Engineer: The target is mannose-6-phosphate isomerase from bacteria, possibly only one domain of it.
Target sequence: MVAVKESVANSKASTENIPSIGNTPTELRPWGSFTTLEEGPGYKIKRIEVKPGHRLSLQMHHHRSEHWIVVAGTAKVVCGDSEEVLFSNQSTYVPQCTSHRLENPGVIPLILIEVQNGEYLGEDDIIRFQDDYARTPA
Starting binder: SDDDEIERLEQLVKDAARDVFEEVVRNSDDDDDDDDDDDDDDDTTDKIVEEFVENIEKQLREWRRELRRRRS

The predicted pose of the binder on its target:
Amino acid sequence: MVAVKESVANSKASTENIPSIGNTPTELRPWGSFTTLEEGPGYKIKRIEVKPGHRLSLQMHHHRSEHWIVVAGTAKVVCGDSEEVLFSNQSTYVPQCTSHRLENPGVIPLILIEVQNGEYLGEDDIIRFQDDYARTPA
Amino acid sequence: SDDDEIERLEQLVKDAARDVFEEVVRNSDDDDDDDDDDDDDDDTTDKIVEEFVENIEKQLREWRRELRRRRS
């Protein structure tokens, strides 16, 4: 129970003059944050920020593909059997039904734009393979 | 038409990407400020965004061809 109590408990961060891009609020995660910039039928565009040394889960989507372009920082990308490192201004494509993982191996924040395209973009279209940390306490 | 929808998506991507690139440039605390850009700085961002969109367009076109092939 105690771990649940550690609430953020303060609105101090709310006074920062953080530029807001798009209409949805930024969602925080332990690895960083993301903000949906645009969405509509068949597409979703997100700004993703990954803290130094953090990574997202290895995952796959059945009904969408993703295009990523690095705006700042360094991205280590696993896609299928390939692994590559992208620097700012470089981009890559993640095909539908292809496992992938985004990681920031650098020492500054990774900022990246993700464009999703597909016939179904629901949040339940995700399969995780290497997600060893508990997603929820049982 | 399908071509019109792809073009619209490309424009949305251009606008969103440009906004994020410009935000990052401003947050690097560039005090050069001014808009005395010479065409080089603005052109560089535009070029990066255009290349990104061109790559997306190629993948969108291939994806649509594959879908049509499976439906025929």
Every structure and every binding outcome discussed here is computed by structure prediction, and none has been measured.

Engineer: Take the starting binder as the working design. The first variant is F21K + D29I + E66N + R70E, with 21 and 29 on the binder's first helix and 66 and 70 on its second. Is it predicted to bind the target weaker than the working design, or stronger?

Analyst: Stronger, most likely, so it becomes the working design. F21 packs on the target's I69 and V71. K21 still packs on V71, and its side chain adds hydrogen bonds to the backbone of V71 and to S88. E70 gains a hydrogen bond to the target's Y93, where R70 had no steady contact. Positions 29 and 66 touch nothing steadily before or after. The pose also shifts, bringing binder F52 onto V71 and N89 and away from H67 and W68. A plausible reason is the added polar contacts, but the four mutations came together and can't be ranked.

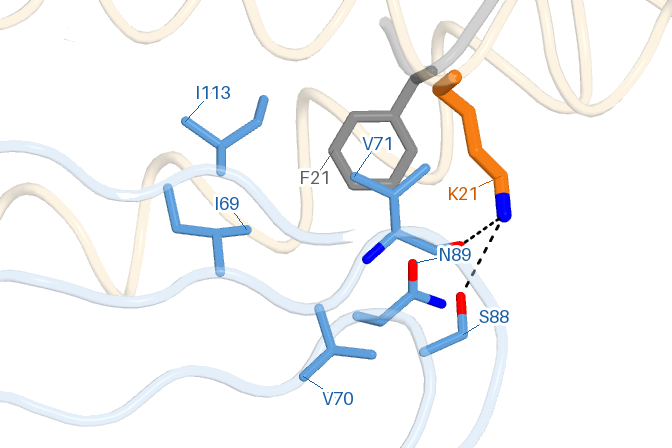
Close-up of F21K, with the old side chain gray, the new one orange and the target's residues, including I69, V71 and S88, blue. Here and below, any dashes link polar atoms that lie close in one sampled model; some don't hold up in repeat predictions, and the text doesn't count them.

Engineer: Next is D15R + F52Y, one on each helix. Any predicted binding penalty?

Analyst: None; it's a predicted bonus, and both mutations are carried forward. F52 packs on the target's V71 and N89. Y52 keeps that packing, and its side chain adds a hydrogen bond to the backbone of V70. That probably helps, since tyrosine offers an aromatic ring plus a polar group. R15 has no steady target contact, as D15 had none, so its share is unknown. Nearby, I56 gains packing on N89, while R71 loses a hydrogen bond to N117.

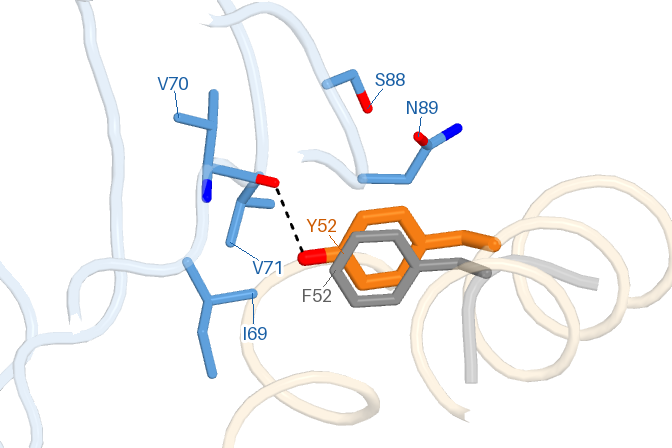
Close-up of F52Y beside the target's V70, V71 and N89.

Engineer: Now L9M + L12Y + E23L on the first helix, with E70D on the second. In the model, does this tighten or loosen the complex?

Analyst: It loosens the predicted complex greatly, and the working design stays as it was. There, L9 and L12 pack on the target's Y43, L12 also reaches E38, E23 forms a salt bridge with R47, and E70 hydrogen-bonds to S65 and Y93. The variant gives no pose reliable enough to read new contacts from. Leucine at 23 can't form the salt bridge, which may contribute, but nothing separates the four mutations.

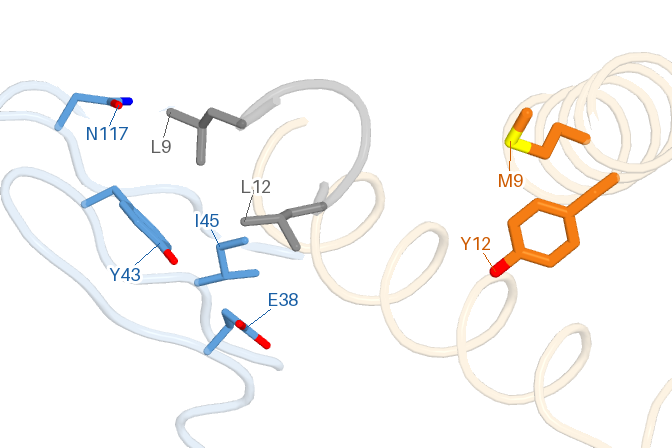
Close-up of L9M and L12Y, laid onto the earlier design's pose, near the target's E38, Y43 and I45.

Engineer: What about L9I + K21Y + Y52F + L60M? Could it boost predicted binding?

Analyst: No, it likely reduces binding, so the working design is unchanged. I9 packs on the target's Y43 just as L9 does. Y21 still packs on V71 but loses the hydrogen bonds K21 makes to V71's backbone and to S88. F52 keeps its packing on V71 and N89 but loses the bond to V70's backbone. L60's light touch on I69 disappears with methionine. The lost polar contacts are a likely reason, shared between positions 21 and 52.

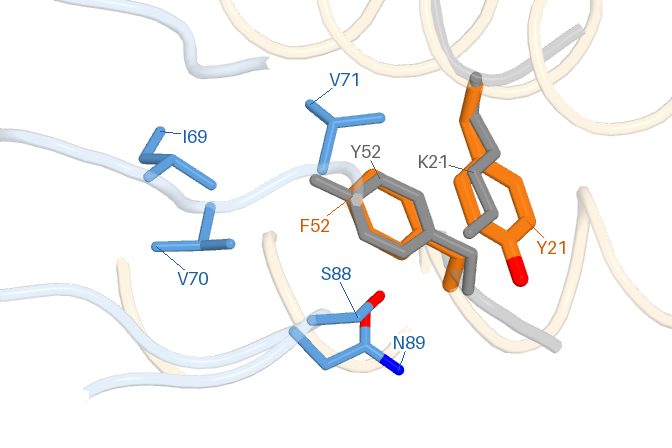
Close-up of K21Y and Y52F beside the target's V70, V71, S88 and N89.

Engineer: Then A17K + E23D on the first helix and N66Q + E70P on the second. Is this variant expected to bind any differently from the working design?

Analyst: Yes, far more weakly, and none of it is kept. In the working design, A17 only grazes the target's I113, E23 pairs with R47, N66 packs on Y93, and E70 bonds to S65 and Y93. The variant's placement is too uncertain to show what replaces these. Proline can't make E70's side-chain hydrogen bonds and fits poorly within a helix, so it is one suspect among four.

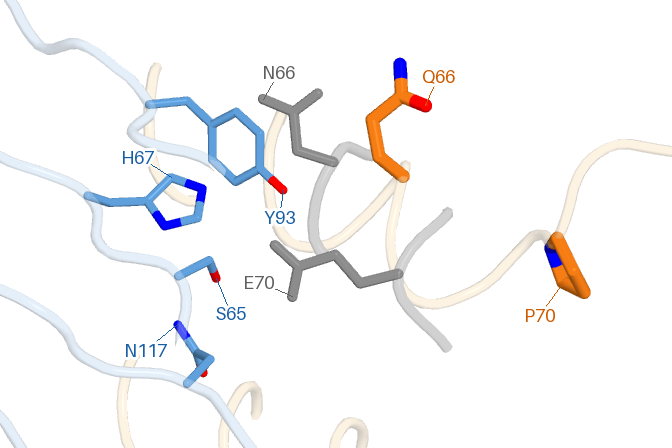
Close-up of N66Q and E70P, laid onto the earlier design's pose, near the target's S65, H67 and Y93.

Engineer: A single mutation now: W63M, on the second helix. Is the variant predicted to be weaker than the working design, or stronger?

Analyst: Stronger, most likely, and M63 joins the working design. Both W63 and M63 pack on the target's H67 and V115, so the direct contacts stay the same. The gains are next door: L9 reaches V115, Q59 packs on S91, and N66 hydrogen-bonds to H67. Methionine is smaller than tryptophan, which may let these neighbours settle closer.

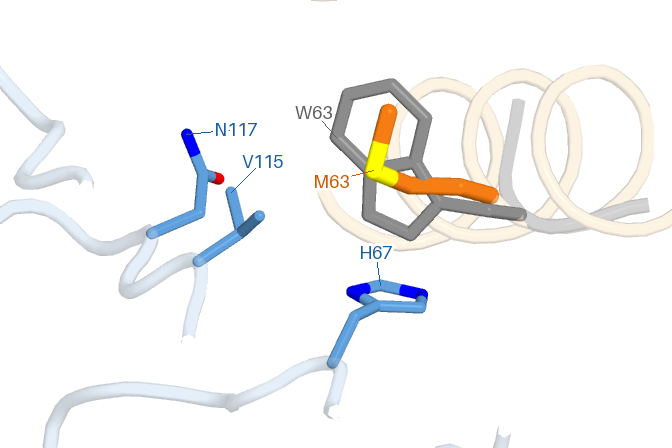
Close-up of W63M beside the target's H67, V115 and N117.

Engineer: Another single mutation: A16L, on the first helix, where the alanine lightly touches the target's L37, I45 and I113. Any predicted binding penalty?

Analyst: Yes, a large predicted penalty, so A16 stays. The model finds no dependable pose for the variant, which leaves no new contacts to examine. Leucine's extra bulk is an obvious suspect, but the contacts can't confirm it.

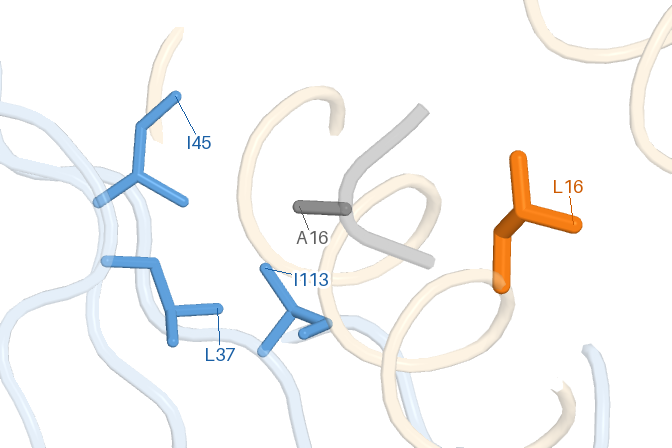
Close-up of A16L, laid onto the earlier design's pose, near the target's L37, I45 and I113.

Engineer: Four on the first helix: L12A + V13A + A16D + E23F. Does the modelled complex tighten or loosen?

Analyst: It loosens sharply in the prediction, and the working design holds. L12 packs on the target's E38 and Y43, V13 on I45 and V115, and E23 pairs with R47. The variant has no trustworthy pose. It trims two greasy side chains, puts a charge at 16 and removes one at 23. Any of these could hurt, and the result doesn't say which does.

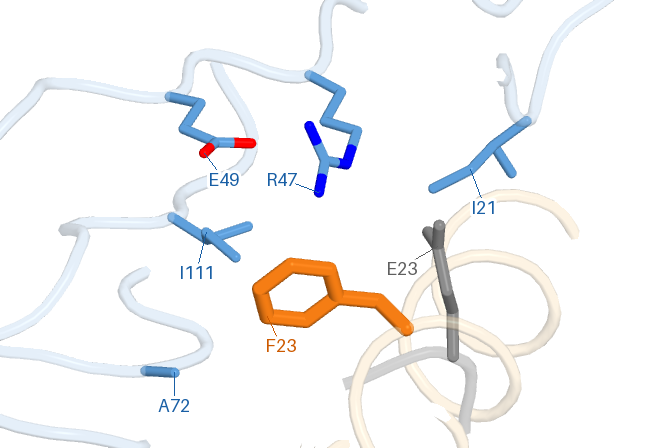
Close-up of E23F, laid onto the earlier design's pose, near the target's R47, A72 and I111.

Engineer: E23T + L60F + N66Y + R71L spans both helices. Could it boost predicted binding?

Analyst: No, it likely reduces binding by a wide margin, and it is dropped. This time there are contacts to compare. F60 packs on the target's I69, which L60 only brushes, and Y66 packs on H67 and Y93, though N66's hydrogen bond to H67 is gone. T23 has no steady contact, so the salt bridge with R47 is lost, as is R71's light touch on N117. The added aromatic packing evidently doesn't compensate; the missing charge pair is a likely reason, though not an isolated one.

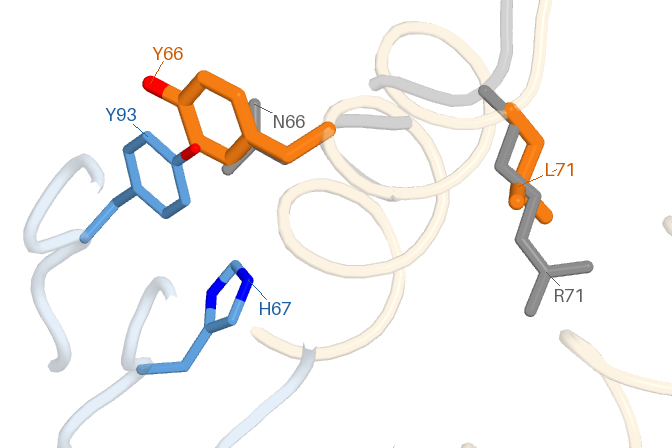
Close-up of N66Y and R71L, with the old binder laid onto the new pose, near the target's H67 and Y93.

Engineer: Now K21E + N55Q + M63E + E70D. Is it predicted to bind differently from the working design?

Analyst: Yes, far more weakly, so nothing changes in the working design. E21 still packs on the target's V71 but loses the hydrogen bond to its backbone. Q55 trades packing on N89 for a hydrogen bond to S91. E63 leaves H67 and V115 and bonds to S65 and Y93 instead, while D70 loses its own bonds to those two residues. The pose shifts, and V13 comes off I45. Swapping greasy contact for charge at 63 may be part of the cost, but four mutations are mixed here.

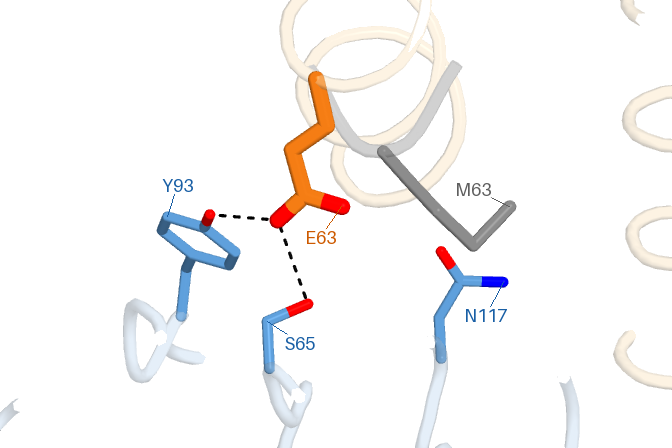
Close-up of M63E, with the old binder laid onto the new pose, near the target's S65, Y93 and N117.

Engineer: Two on the second helix: Y52H + N66F. Weaker than the working design, or stronger?

Analyst: Weaker, most likely, and by a lot; Y52 and N66 remain. Y52 packs on the target's V71 and N89 and bonds to V70's backbone, while N66 packs on Y93 and bonds to H67. With no reliable pose, the replacements can't be inspected. Phenylalanine can't make N66's side-chain hydrogen bond, which may matter, but the two mutations aren't separated.

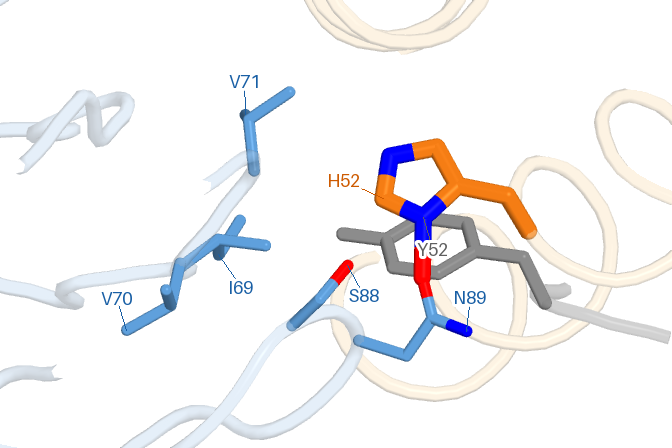
Close-up of Y52H near the target's V70, V71 and N89.

Engineer: L67N + E70L, also on the second helix. Any predicted binding penalty?

Analyst: Yes, a heavy predicted one, so both are rejected. L67 packs on the target's H67 and N117, whereas N67 only skims them. L70 loses E70's hydrogen bonds to S65 and Y93 and finds no steady contact. I56, Q59 and M63 also lose packing, on N89, S91 and V115 respectively. The pair probably fails by putting a polar group where grease is useful and grease where polarity is useful.

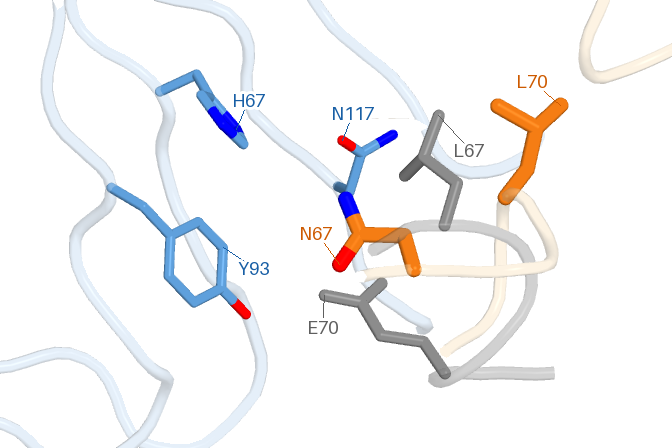
Close-up of L67N and E70L, with the old binder laid onto the new pose, near the target's H67, Y93 and N117.

Engineer: V24A + I56V + Q59F + L67M changes four contact positions. Does the modelled complex tighten or loosen?

Analyst: Neither; predicted binding is about level, and the working design stays. F59 packs broadly on the target's H67, W68, I69, S91 and V115, where Q59 packs only on S91. Against that, A24 loses V24's packing on I111, V56 merely brushes I69 and N89, and M67 keeps N117 but not H67. The aromatic gain may be offset by the smaller contacts elsewhere.

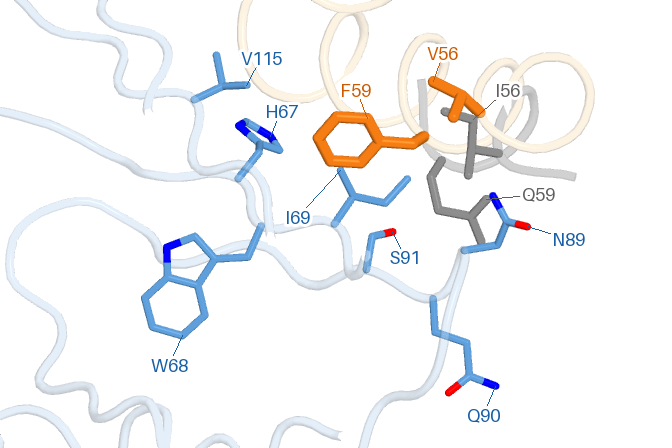
Close-up of I56V and Q59F beside the target's H67, W68, I69, S91 and V115.

Engineer: N55G alone, on the second helix. Could it boost predicted binding?

Analyst: No, binding likely stays level, and N55 is kept. N55 packs on the target's N89; G55, with no side chain, only grazes it. That contact probably contributes little.

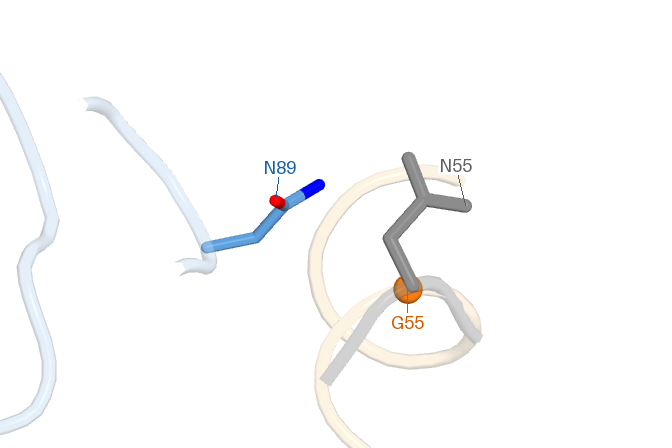
Close-up of N55G beside the target's N89.

Engineer: V13W + N55L + M63Q + R71T. Is it expected to bind differently from the working design?

Analyst: Yes, much more weakly, so it goes no further. V13 packs on the target's I45 and V115, and M63 on H67 and V115. The model can't place the variant with confidence, so new contacts are unknown. Tryptophan is much larger than valine and glutamine more polar than methionine; either could be at fault.

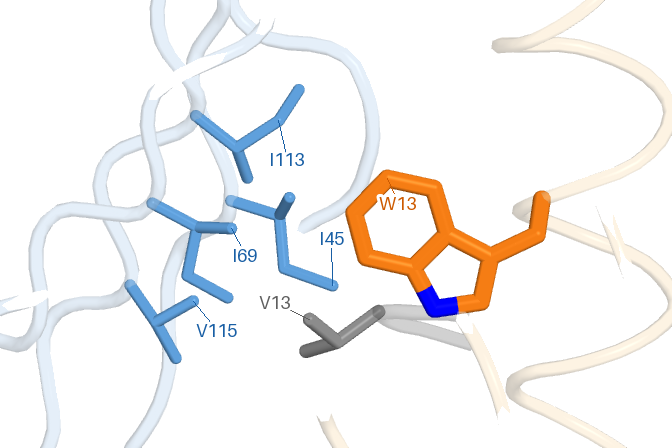
Close-up of V13W, laid onto the earlier design's pose, near the target's I45, I113 and V115.

Engineer: E54R alone, on the second helix. Weaker or stronger, by prediction?

Analyst: Probably neither; roughly equal, and E54 stays. Neither side chain has a steady contact with the target, so even a reversed charge appears to have little to act on.

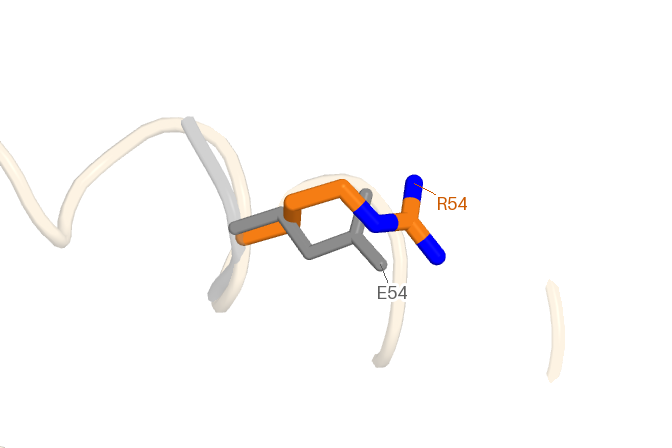
Close-up of E54R, with no target residue close enough to be drawn.

Engineer: D19L + E23Y on the first helix, with L67R + E70R on the second. Any predicted binding penalty?

Analyst: Yes, a severe predicted one, and the working design stands. D19 only brushes the target's I21, but E23 pairs with R47, L67 packs on H67 and N117, and E70 bonds to S65 and Y93. No pose is firm enough to show what the new residues do. Losing E23's negative charge opposite R47 may contribute, alongside the other three changes.

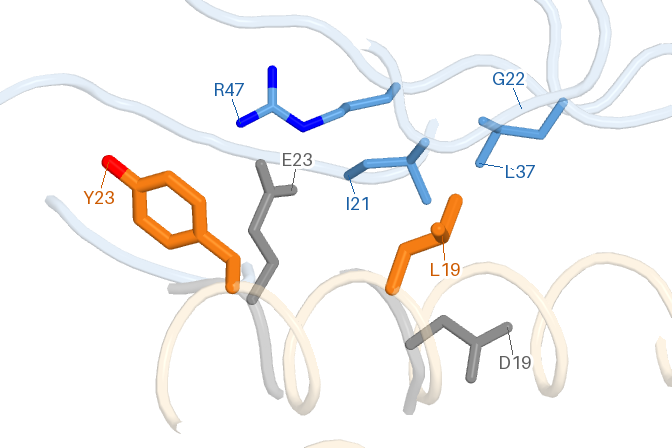
Close-up of D19L and E23Y, laid onto the earlier design's pose, near the target's I21, L37 and R47.

Engineer: I56L on the second helix, plus S72Q at the chain's end. Does the modelled complex tighten or loosen?

Analyst: Neither; it is predicted to hold about as well, and nothing is carried forward. I56 packs on the target's N89, while L56 lightly touches I69 and N89. Y52's backbone gains a hydrogen bond to N89. Position 72 has no steady contact either way. Isoleucine and leucine are alike in size and greasiness, which fits the small effect.

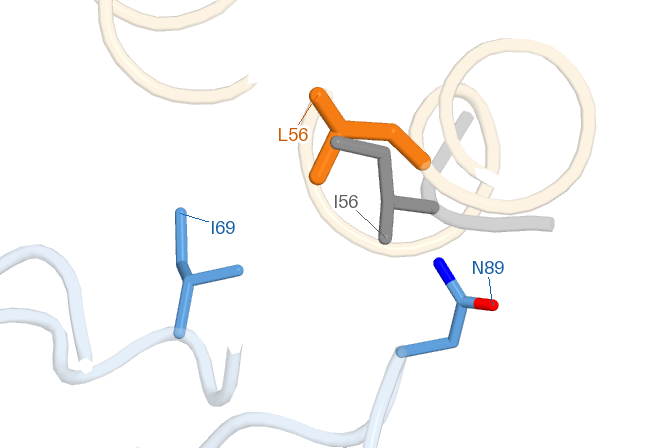
Close-up of I56L beside the target's I69 and N89.

Engineer: A16L returns, now with N27E, both on the first helix. Could this pair boost predicted binding?

Analyst: No, binding likely stays level, so the working design is kept. L16 now packs on the target's L37, E38 and I45, and L12 gains I45, while L9 loses V115. That differs sharply from A16L alone, which had no dependable pose. N27E touches nothing steadily, so the contacts don't explain the difference. It may reflect uncertainty in the prediction as much as any real rescue.

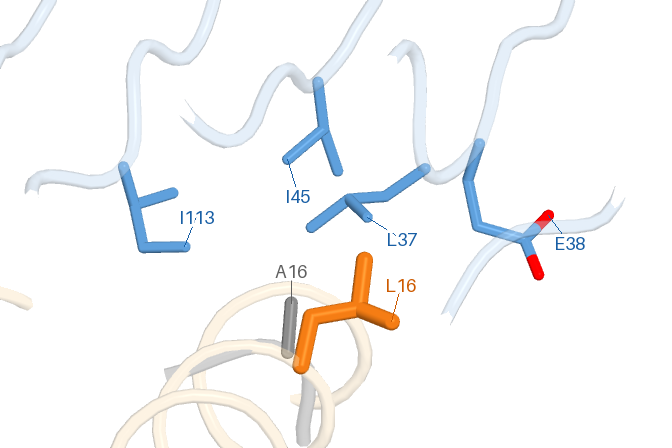
Close-up of A16L beside the target's L37, E38, I45 and I113.

Engineer: Which design ends up best overall?

Analyst: The one that has been the working design since W63M. It differs from the starting binder by D15R, F21K, D29I, F52Y, W63M, E66N and R70E, and it is predicted to bind far more strongly, with a confident interface.
Final binder: SDDDEIERLEQLVKRAARDVKEEVVRNSIDDDDDDDDDDDDDDTTDKIVEEYVENIEKQLREMRRNLRRERS

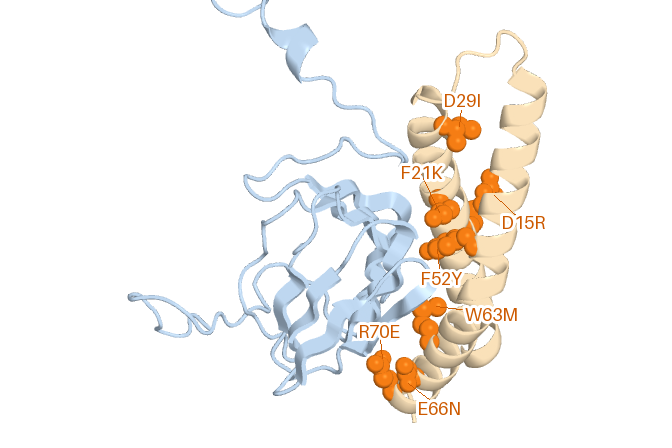
The whole final complex, with the target pale blue, the binder pale orange and the side chains that differ from the start shown as orange spheres.

Engineer: So what does this target want from a binder?

Analyst: The predictions favor two helices that set greasy side chains against the target's strands, with polar groups at chosen points.

On the first helix, L9, L12 and V13 cover the target's Y43, I45 and V115, and V20 and V24 continue along V71, I113 and I111. Medium-sized greasy residues suit this stretch. L9I keeps its contact, but cutting down 12 and 13 together, or putting tryptophan at 13, appears only in variants that fare far worse. Position 16 is unsettled: leucine fails alone yet holds level beside N27E.

Position 23 favors glutamate, facing the target's R47. Every variant that replaces it is predicted to be far weaker, even with aspartate, though always alongside other mutations. Lysine at 21 combines packing on V71 with a hydrogen bond to its backbone; tyrosine and glutamate there lose that bond, in weaker variants.

On the second helix, Y52 offers a ring for V71 and N89 and a polar group for V70's backbone. Methionine at 63 is the clearest single lesson: it beats tryptophan on its own, while glutamate and glutamine appear only in failing groups. Position 67 wants a greasy side chain against H67 and N117, and E70 a negative, hydrogen-bonding one near S65 and Y93. N66 adds a hydrogen bond to H67.

Positions 54, 55 and 56 look forgiving, at least to the arginine, glycine and leucine tried there. What to avoid is losing the charge at 23, putting polar or charged groups at 63 or 67, and placing proline or a greasy residue at 70. Apart from the single mutations, these lessons come from grouped changes, so they are guides rather than proofs.